# Designing a minibinder against a Bdellovibrionales ferredoxin domain

The binder covers a mixed surface on its target, a (2Fe-2S) ferredoxin domain-containing protein from Bdellovibrionales. Strands offer hydrophobic side chains and accessible backbone groups, a helix presents lysines, and a loop near the N-terminus supplies a proline and a tryptophan. The 65-residue binder meets this surface with its second and third helices and the loop between them.

Target sequence: MKKEENPWSKGIVLVCTKCHKSISSKSLHEEGNAGENLKTFLKKSFKESGDLSKIRIVTSSCLDVCIDELQALSYASVDGKTETFTVHPEADREELMQMLRQKIKG

Starting binder sequence: GMPEELDEVIEEIAAEFSSPRKRRKFRRMARDVARSFLQDPDQGPNSVASFEILMKGLFRVVANQ

Predicted starting complex, target first:
């Protein structure tokens, strides 16, 4: 058996960069890829709350969740559970942060 | 160097998929994650060991779909 130092004590978030193609530009106010922008928002938010030691945010290609107008994300916890969900990448940021904060509570 | 070491981790974990379709999907996603990992040093350690932890998480995501 081995004891490994886990750099993120709670889990990782994968943000799909391909969902942008199915999201209407009229529903987006930021320029650039919606997934990359959402990653930047999540990183900044967790950095400000001091939670970057708990969670790593990365972008990835398609998560095979293709729902028009929505951004897919997956969470993979260190205890082996996974969850995939969809949100609007700009309008749902507060709700998404509340959910992710619940997932990283001790 | 580091890119070669990350690719070795990807291939080691990809080999554990019995489904060729999921193995190809894992490889494609893992290379995208590797790029994000290398371009984002302010989220903690950017070591081969920490990348392996990311790939085990990705493995579980792909396996459960």
């Amino acid at each position: 058996m081995k004891k490994e130092e886990n750099p993120w004590s709670k889990g990782i978030v994968l943000v799909c960069t391909k969902c942008h193609k199915s999201i209407s530009s009229k529903s987006l106010h930021e320029e650039g890829n919606a997934g990359e922008n959402l990653k930047t928002f999540l990183k900044k938010s967790f950095k400000e709350s001091g939670d970057l030691s708990k969670i790593r945010i990365v972008t990835s290609s398609c998560l095979d969740v293709c729902i028009d107008e929505l951004q897919a994300l997956s969470y993979a916890s260190v205890d082996g559970k996974t969850e995939t969900f969809t949100v609007h990448p700009e309008a749902d940021r507060e709700e998404l942060m509340q959910m992710l904060r619940q997932k990283i509570k001790g | 160097g580091m890119p070669e070491e990350l690719d070795e981790v990807i291939e080691e974990i990809a080999a554990e998929f019995s489904s060729p379709r999921k193995r190809r999907k894992f490889r494609r996603m893992a290379r995208d994650v590797a790029r994000s990992f290398l371009q984002d040093p302010d989220q903690g350690p950017n070591s081969v060991a920490s990348f392996e932890i990311l790939m085990k998480g990705l493995f579980r995501v792909v396996a459960n779909q």

All structures and binding outcomes here are computed, not measured. Each candidate carries one or two swaps in the binder and is compared with the reference, the best design so far.

1. Q43M is predicted to reduce binding sharply relative to the starting design. In the binder's loop, Gln43 hydrogen-bonds to target Trp8 and the Ile57 backbone while resting against Lys43, Arg56 and Ile57. The methionine candidate cannot be placed reliably, perhaps because its side chain lacks glutamine's hydrogen-bonding amide.

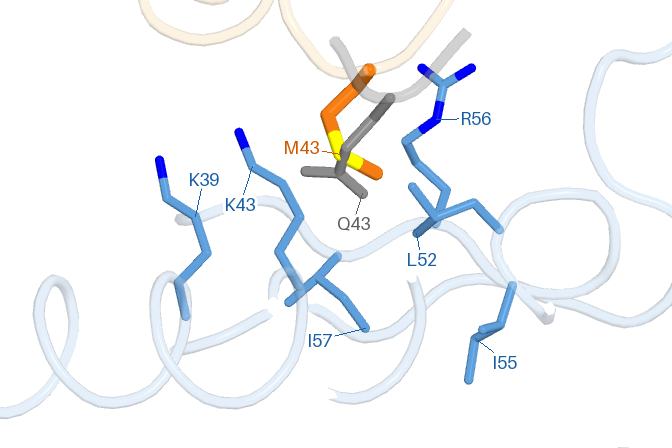
Q43M near target Lys43, Arg56 and Ile57, with the old side chain gray, the new one orange and target residues blue. Dashes in these pictures mark polar contacts in a single prediction; the text follows the consensus of the predictions, so the two can differ.

2. According to the prediction, R60L makes the binder no better or worse at holding the target. On the binder's third helix, leucine gives up arginine's hydrogen bond to the target's Ser77 backbone but stays against Gly80. That bond appears dispensable, and the reference stands.

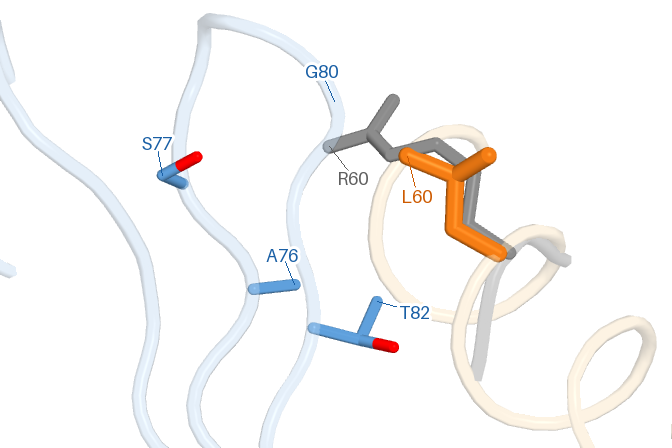
R60L beside target Ser77, Gly80 and Thr82.

3. With D32L and D42S together, the modelled interaction is severely undermined. Binder Asp32 normally hydrogen-bonds to the side chain and backbone of target Ser61, and binder Asp42 forms a salt bridge with target Lys43. Without these carboxylates no dependable complex emerges, though neither swap can be blamed alone.

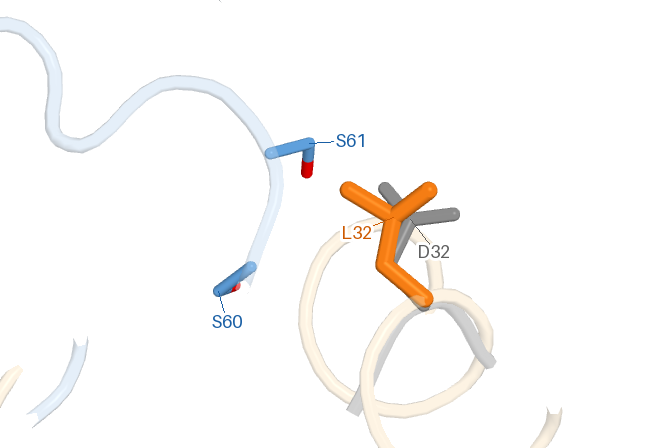
D32L near target Ser60 and Ser61, with the candidate superimposed on the reference pose.

4. If Q43R were made, binding would probably be badly compromised. The model finds no convincing way to seat this candidate. Arginine is longer than glutamine and would bring positive charge beside target Lys43 and Arg56, so crowding and repulsion are both plausible causes.

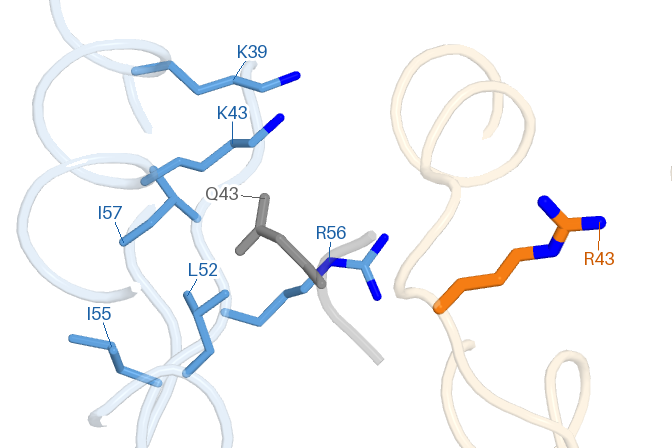
Q43R, superimposed on the reference pose, among target Lys43, Arg56 and Ile57.

5. The computed effect of L54Q is to reduce binding greatly. Leu54, on the binder's third helix, nestles against target Trp8, Ile12 and Arg56, whereas glutamine leaves the binder's placement uncertain. A polar amide probably sheds its water at too high a cost in this largely hydrophobic patch.

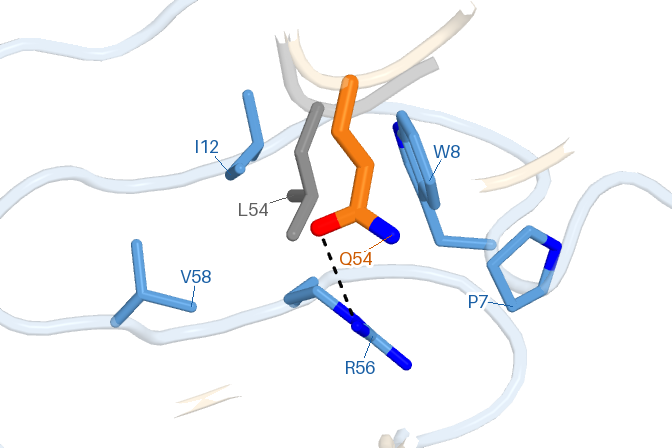
L54Q with target Trp8, Ile12 and Arg56.

6. By prediction, D32N with F37L makes the binder much worse at holding the target. Binder Asn32 loses the hydrogen bonds to target Ser61. Binder Leu37 touches target Arg56 and Val58 but lacks the backbone hydrogen bond that phenylalanine makes to Arg56. Binder Ser36 also parts from target Thr59, suggesting that the pair unsettles the second helix.

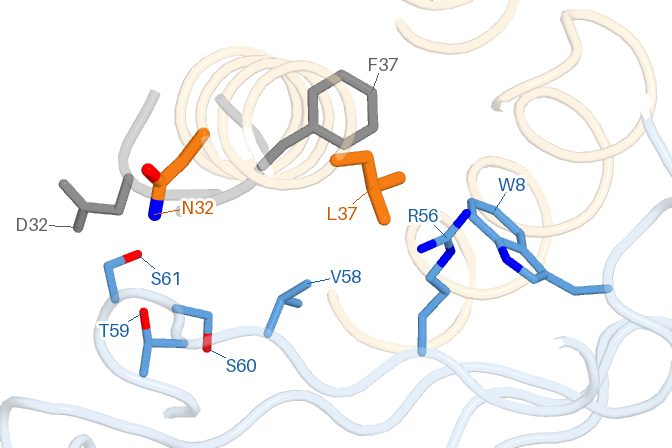
D32N and F37L along target Arg56, Val58, Thr59 and Ser61.

7. Owing to M29F and R60S, the predicted interaction is undermined. Binder Phe29 extends methionine's contact with target Leu63 to Ser61 and Cys62, while binder Ser60 loses the bond to target Ser77 and only grazes Gly80 and Thr82. Packing shifts elsewhere too, and the two effects cannot be separated.

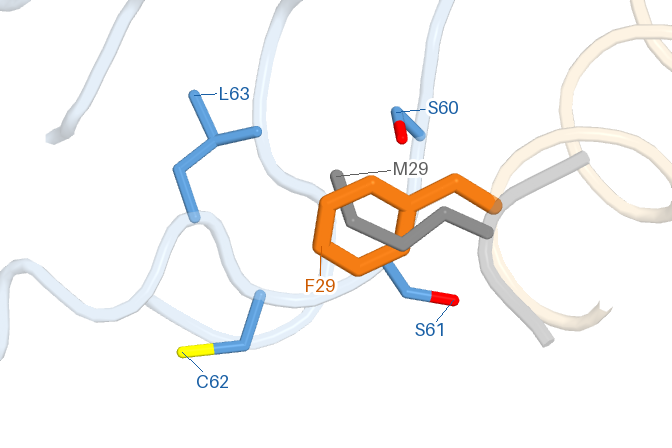
M29F against target Ser61, Cys62 and Leu63.

8. If S50A and K56R were made, binding would probably be improved. Binder Ser50 lies against target Pro7 and Trp8, and alanine keeps the Trp8 contact. Binder position 56 makes no lasting contact as lysine or arginine. Alanine may suit the helix and its nonpolar neighbor, but the contacts do not establish the cause. Both swaps enter the reference.

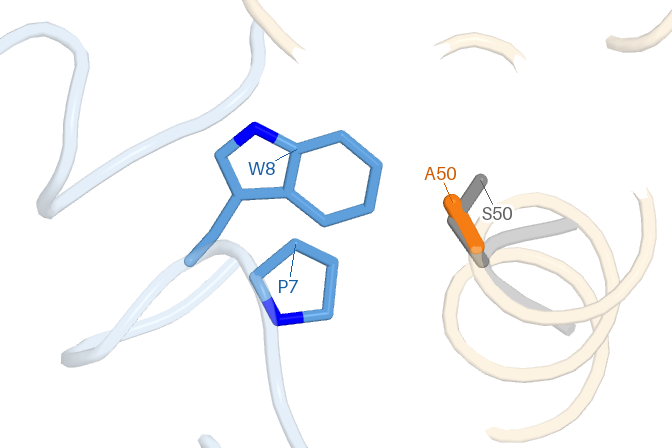
S50A beside target Pro7 and Trp8.

9. Relative to this new reference, M29I is expected to reduce binding. Both side chains only brush the target around Ser60 to Cys62, with isoleucine also reaching Leu63. Farther off, binder Leu54 and Leu58 lose contact with target Arg56 and Leu14, respectively. The branched side chain may shift how the binder sits.

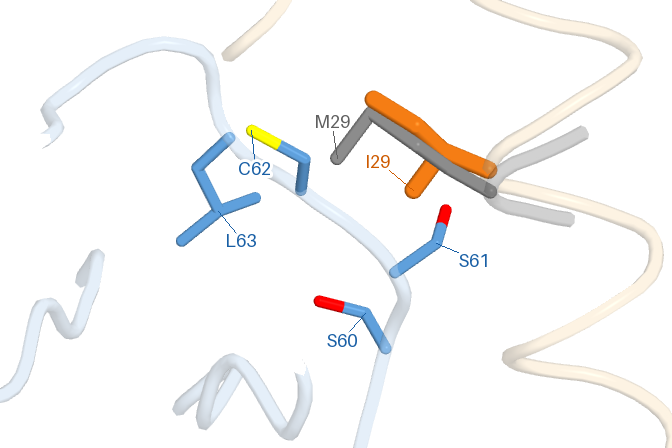
M29I near target Ser60, Ser61, Cys62 and Leu63.

10. According to the prediction, S36D makes the binder better at holding the target. On the binder's second helix, aspartate keeps serine's hydrogen bonds to target Thr59 and its contact with Val58, and turns a hydrogen bond with Lys39 into a salt bridge. This pairing apparently outweighs the like charge of nearby target Glu36. The swap is carried forward.

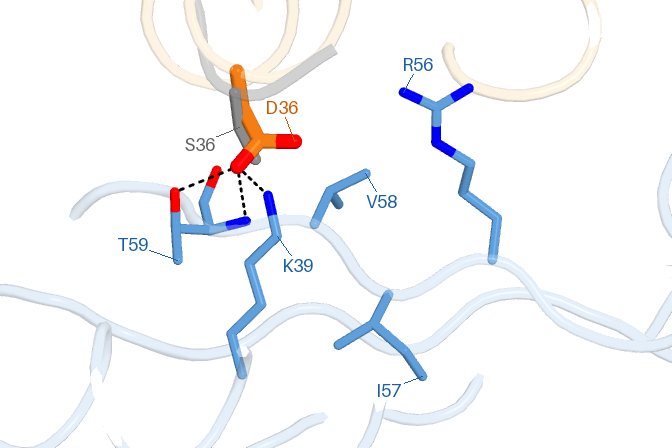
S36D with target Lys39, Val58 and Thr59.

11. With R28E and A63R, the computed interaction is essentially undisturbed. Binder position 28 only skims target Ser61 with either charge, and binder position 63 has no stable partner before or after. Both seem peripheral, and neither swap is kept.

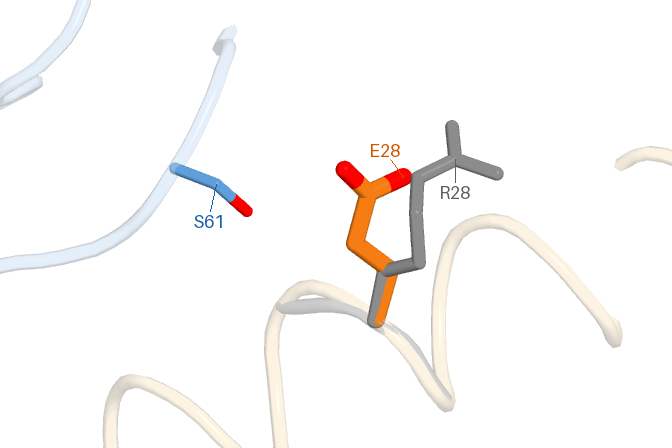
R28E near target Ser61.

12. If R60L were made in the present reference, binding would probably be untouched. Leucine again keeps contact with target Gly80 and forfeits the Ser77 hydrogen bond. Binder Val61 also slips away from target Thr82, at no evident cost. The reference retains arginine.

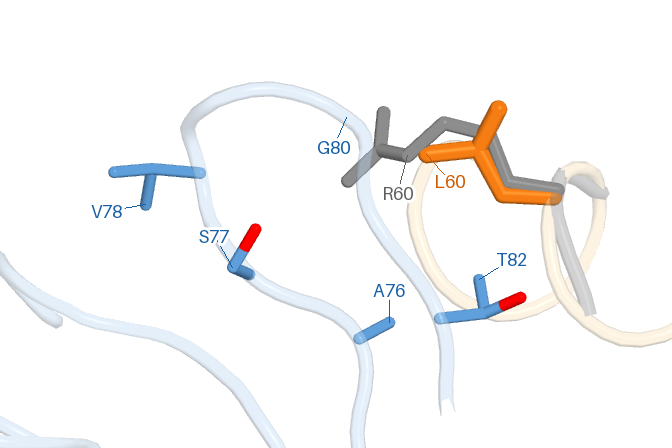
R60L with target Ser77, Val78, Gly80 and Thr82.

13. What A50I with R60F does to predicted binding is reduce it. Binder Ile50 touches target Pro7 as well as Trp8, and binder Phe60 meets target Gly80 without bonding to Ser77. Binder Asp36, Asp40 and Gln43 each lose a hydrogen bond. Added bulk may displace them, though neither swap is tested alone.

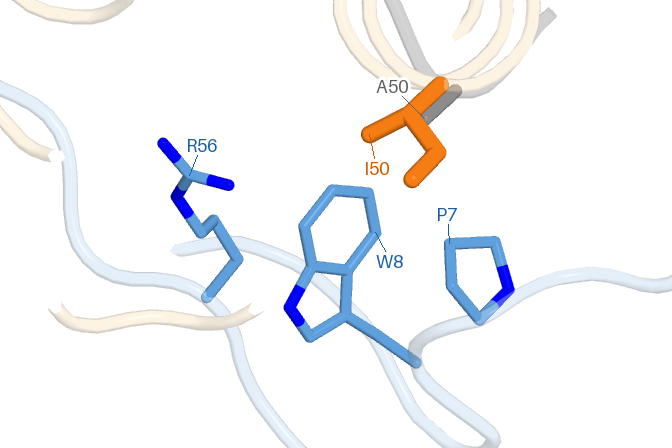
A50I beside target Pro7, Trp8 and Arg56.

14. In the model, Q43N makes the binder worse at holding the target. Asparagine preserves the hydrogen bonds to target Trp8 and Ile57 and adds one to the Ile55 backbone, but no longer fits snugly against Ile57. Taken with methionine and arginine, this suggests that both glutamine's amide and its reach matter.

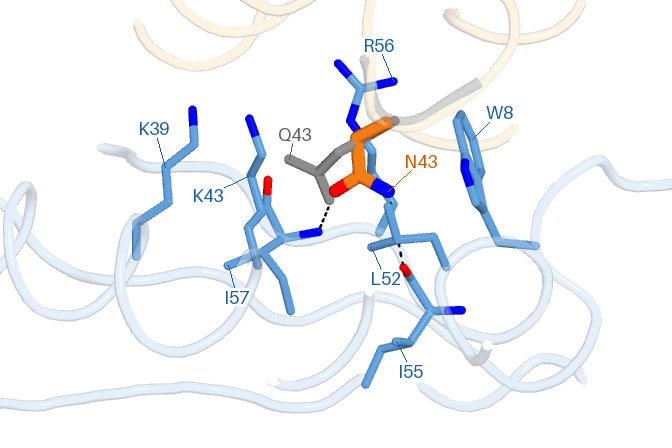
Q43N among target Trp8, Ile55, Arg56 and Ile57.

15. Due to D40N and R60L, the predicted interaction is strongly undermined. Binder Asp40 forms salt bridges with target Lys39 and Lys43, whereas asparagine retains only the backbone hydrogen bond to target Arg56. Since R60L alone is neutral in this reference, the lost negative charge is the likely cause.

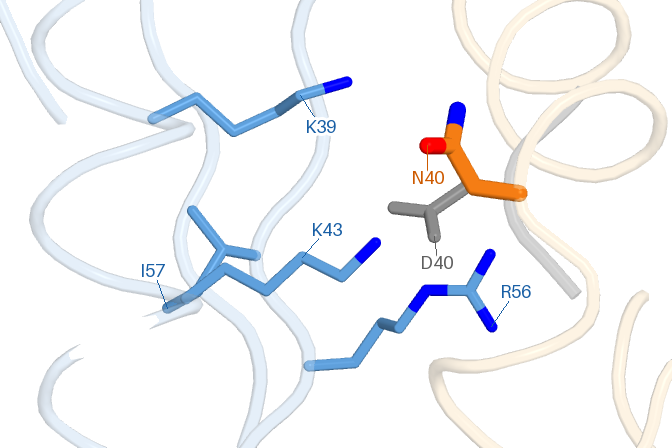
D40N facing target Lys39, Lys43 and Arg56.

16. If D36P were made, binding would be expected to suffer greatly. Proline gives up the salt bridge to target Lys39 and the hydrogen bonds to Thr59, and binder Asp40 loses its own bridge to that lysine. Lacking a backbone amide hydrogen, proline may also distort the binder's helix.

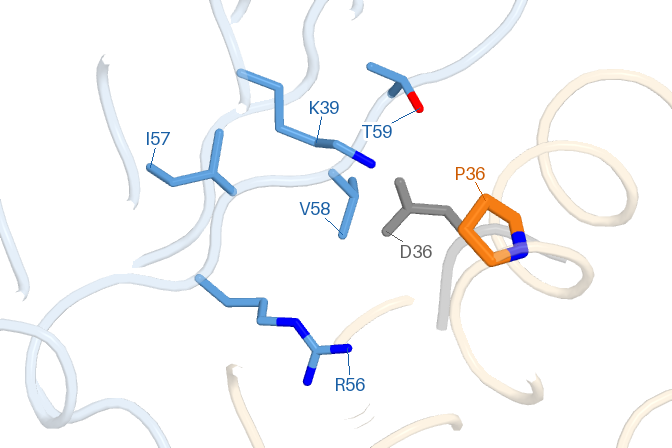
D36P near target Lys39, Val58 and Thr59.

17. The predicted effect of I53F is to improve binding. On the binder's third helix, phenylalanine keeps isoleucine's contacts with target Asn6, Pro7 and Trp8 and reaches Ile12 and Val78, probably filling this hydrophobic patch more fully. Binder Gly44 and Pro45 also gain backbone hydrogen bonds to target Trp8 and Arg56, respectively. This candidate becomes the reference.

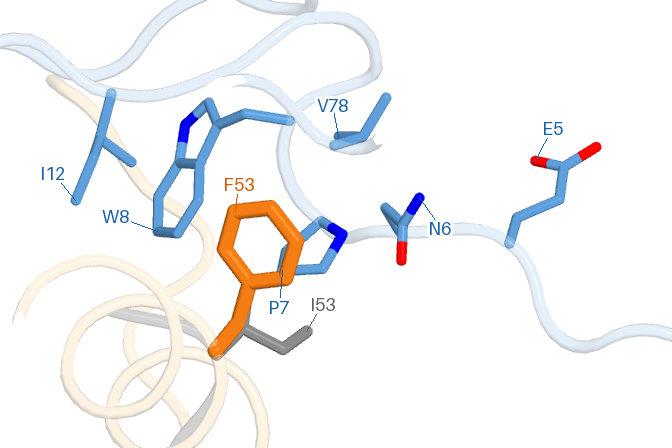
I53F among target Asn6, Pro7, Trp8, Ile12 and Val78.

18. According to the prediction, D36N makes the binder far worse at holding the target. Asparagine keeps the contacts with target Val58 and Thr59, but the Lys39 salt bridge becomes a hydrogen bond, and binder Gly44 loses its bond to target Trp8. The two side chains are nearly identical in shape, which points to charge as the important difference.

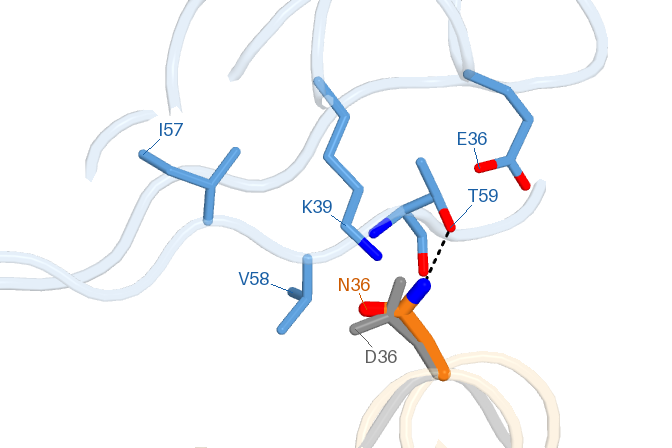
D36N with target Glu36, Lys39, Val58 and Thr59.

The best design is candidate 17, which carries S36D, S50A, I53F and K56R. It is predicted to bind far better than the starting design, with a confidently modelled interface.

Final binder sequence: GMPEELDEVIEEIAAEFSSPRKRRKFRRMARDVARDFLQDPDQGPNSVAAFEFLMRGLFRVVANQ

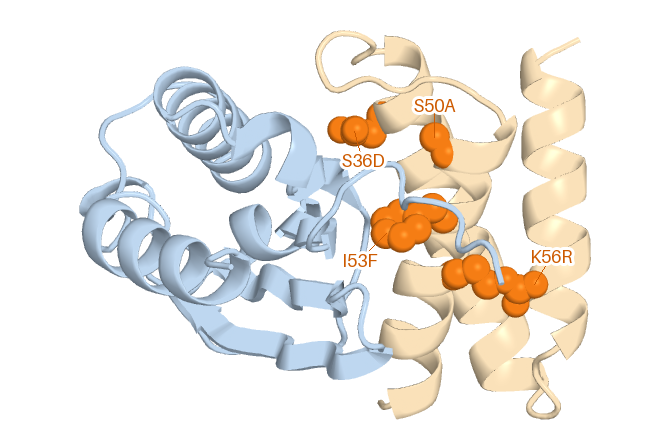
The final complex, with the target pale blue, the binder pale orange and side chains that differ from the start as orange spheres.

Against this target, the predictions favor negative charge facing the helix lysines: binder Asp36 pairs with target Lys39, and binder Asp40 with target Lys39 and Lys43. They also favor well-fitted polar groups beside the target's backbone, with glutamine at binder position 43 for target Ile57 and, on the evidence of paired swaps only, aspartate at binder position 32 for target Ser61.

Around target Pro7, Trp8 and Ile12, the preference is for nonpolar binder side chains of graded size: an aromatic ring at 53, leucine at 54 and possibly a small residue at 50. Methionine fares best of those tried at binder position 29, while positions 28, 60 and 63 tolerate some change. The binder changes to avoid, as modelled, are neutralizing Asp36 or Asp40, putting proline at 36, replacing Gln43 and making position 54 polar.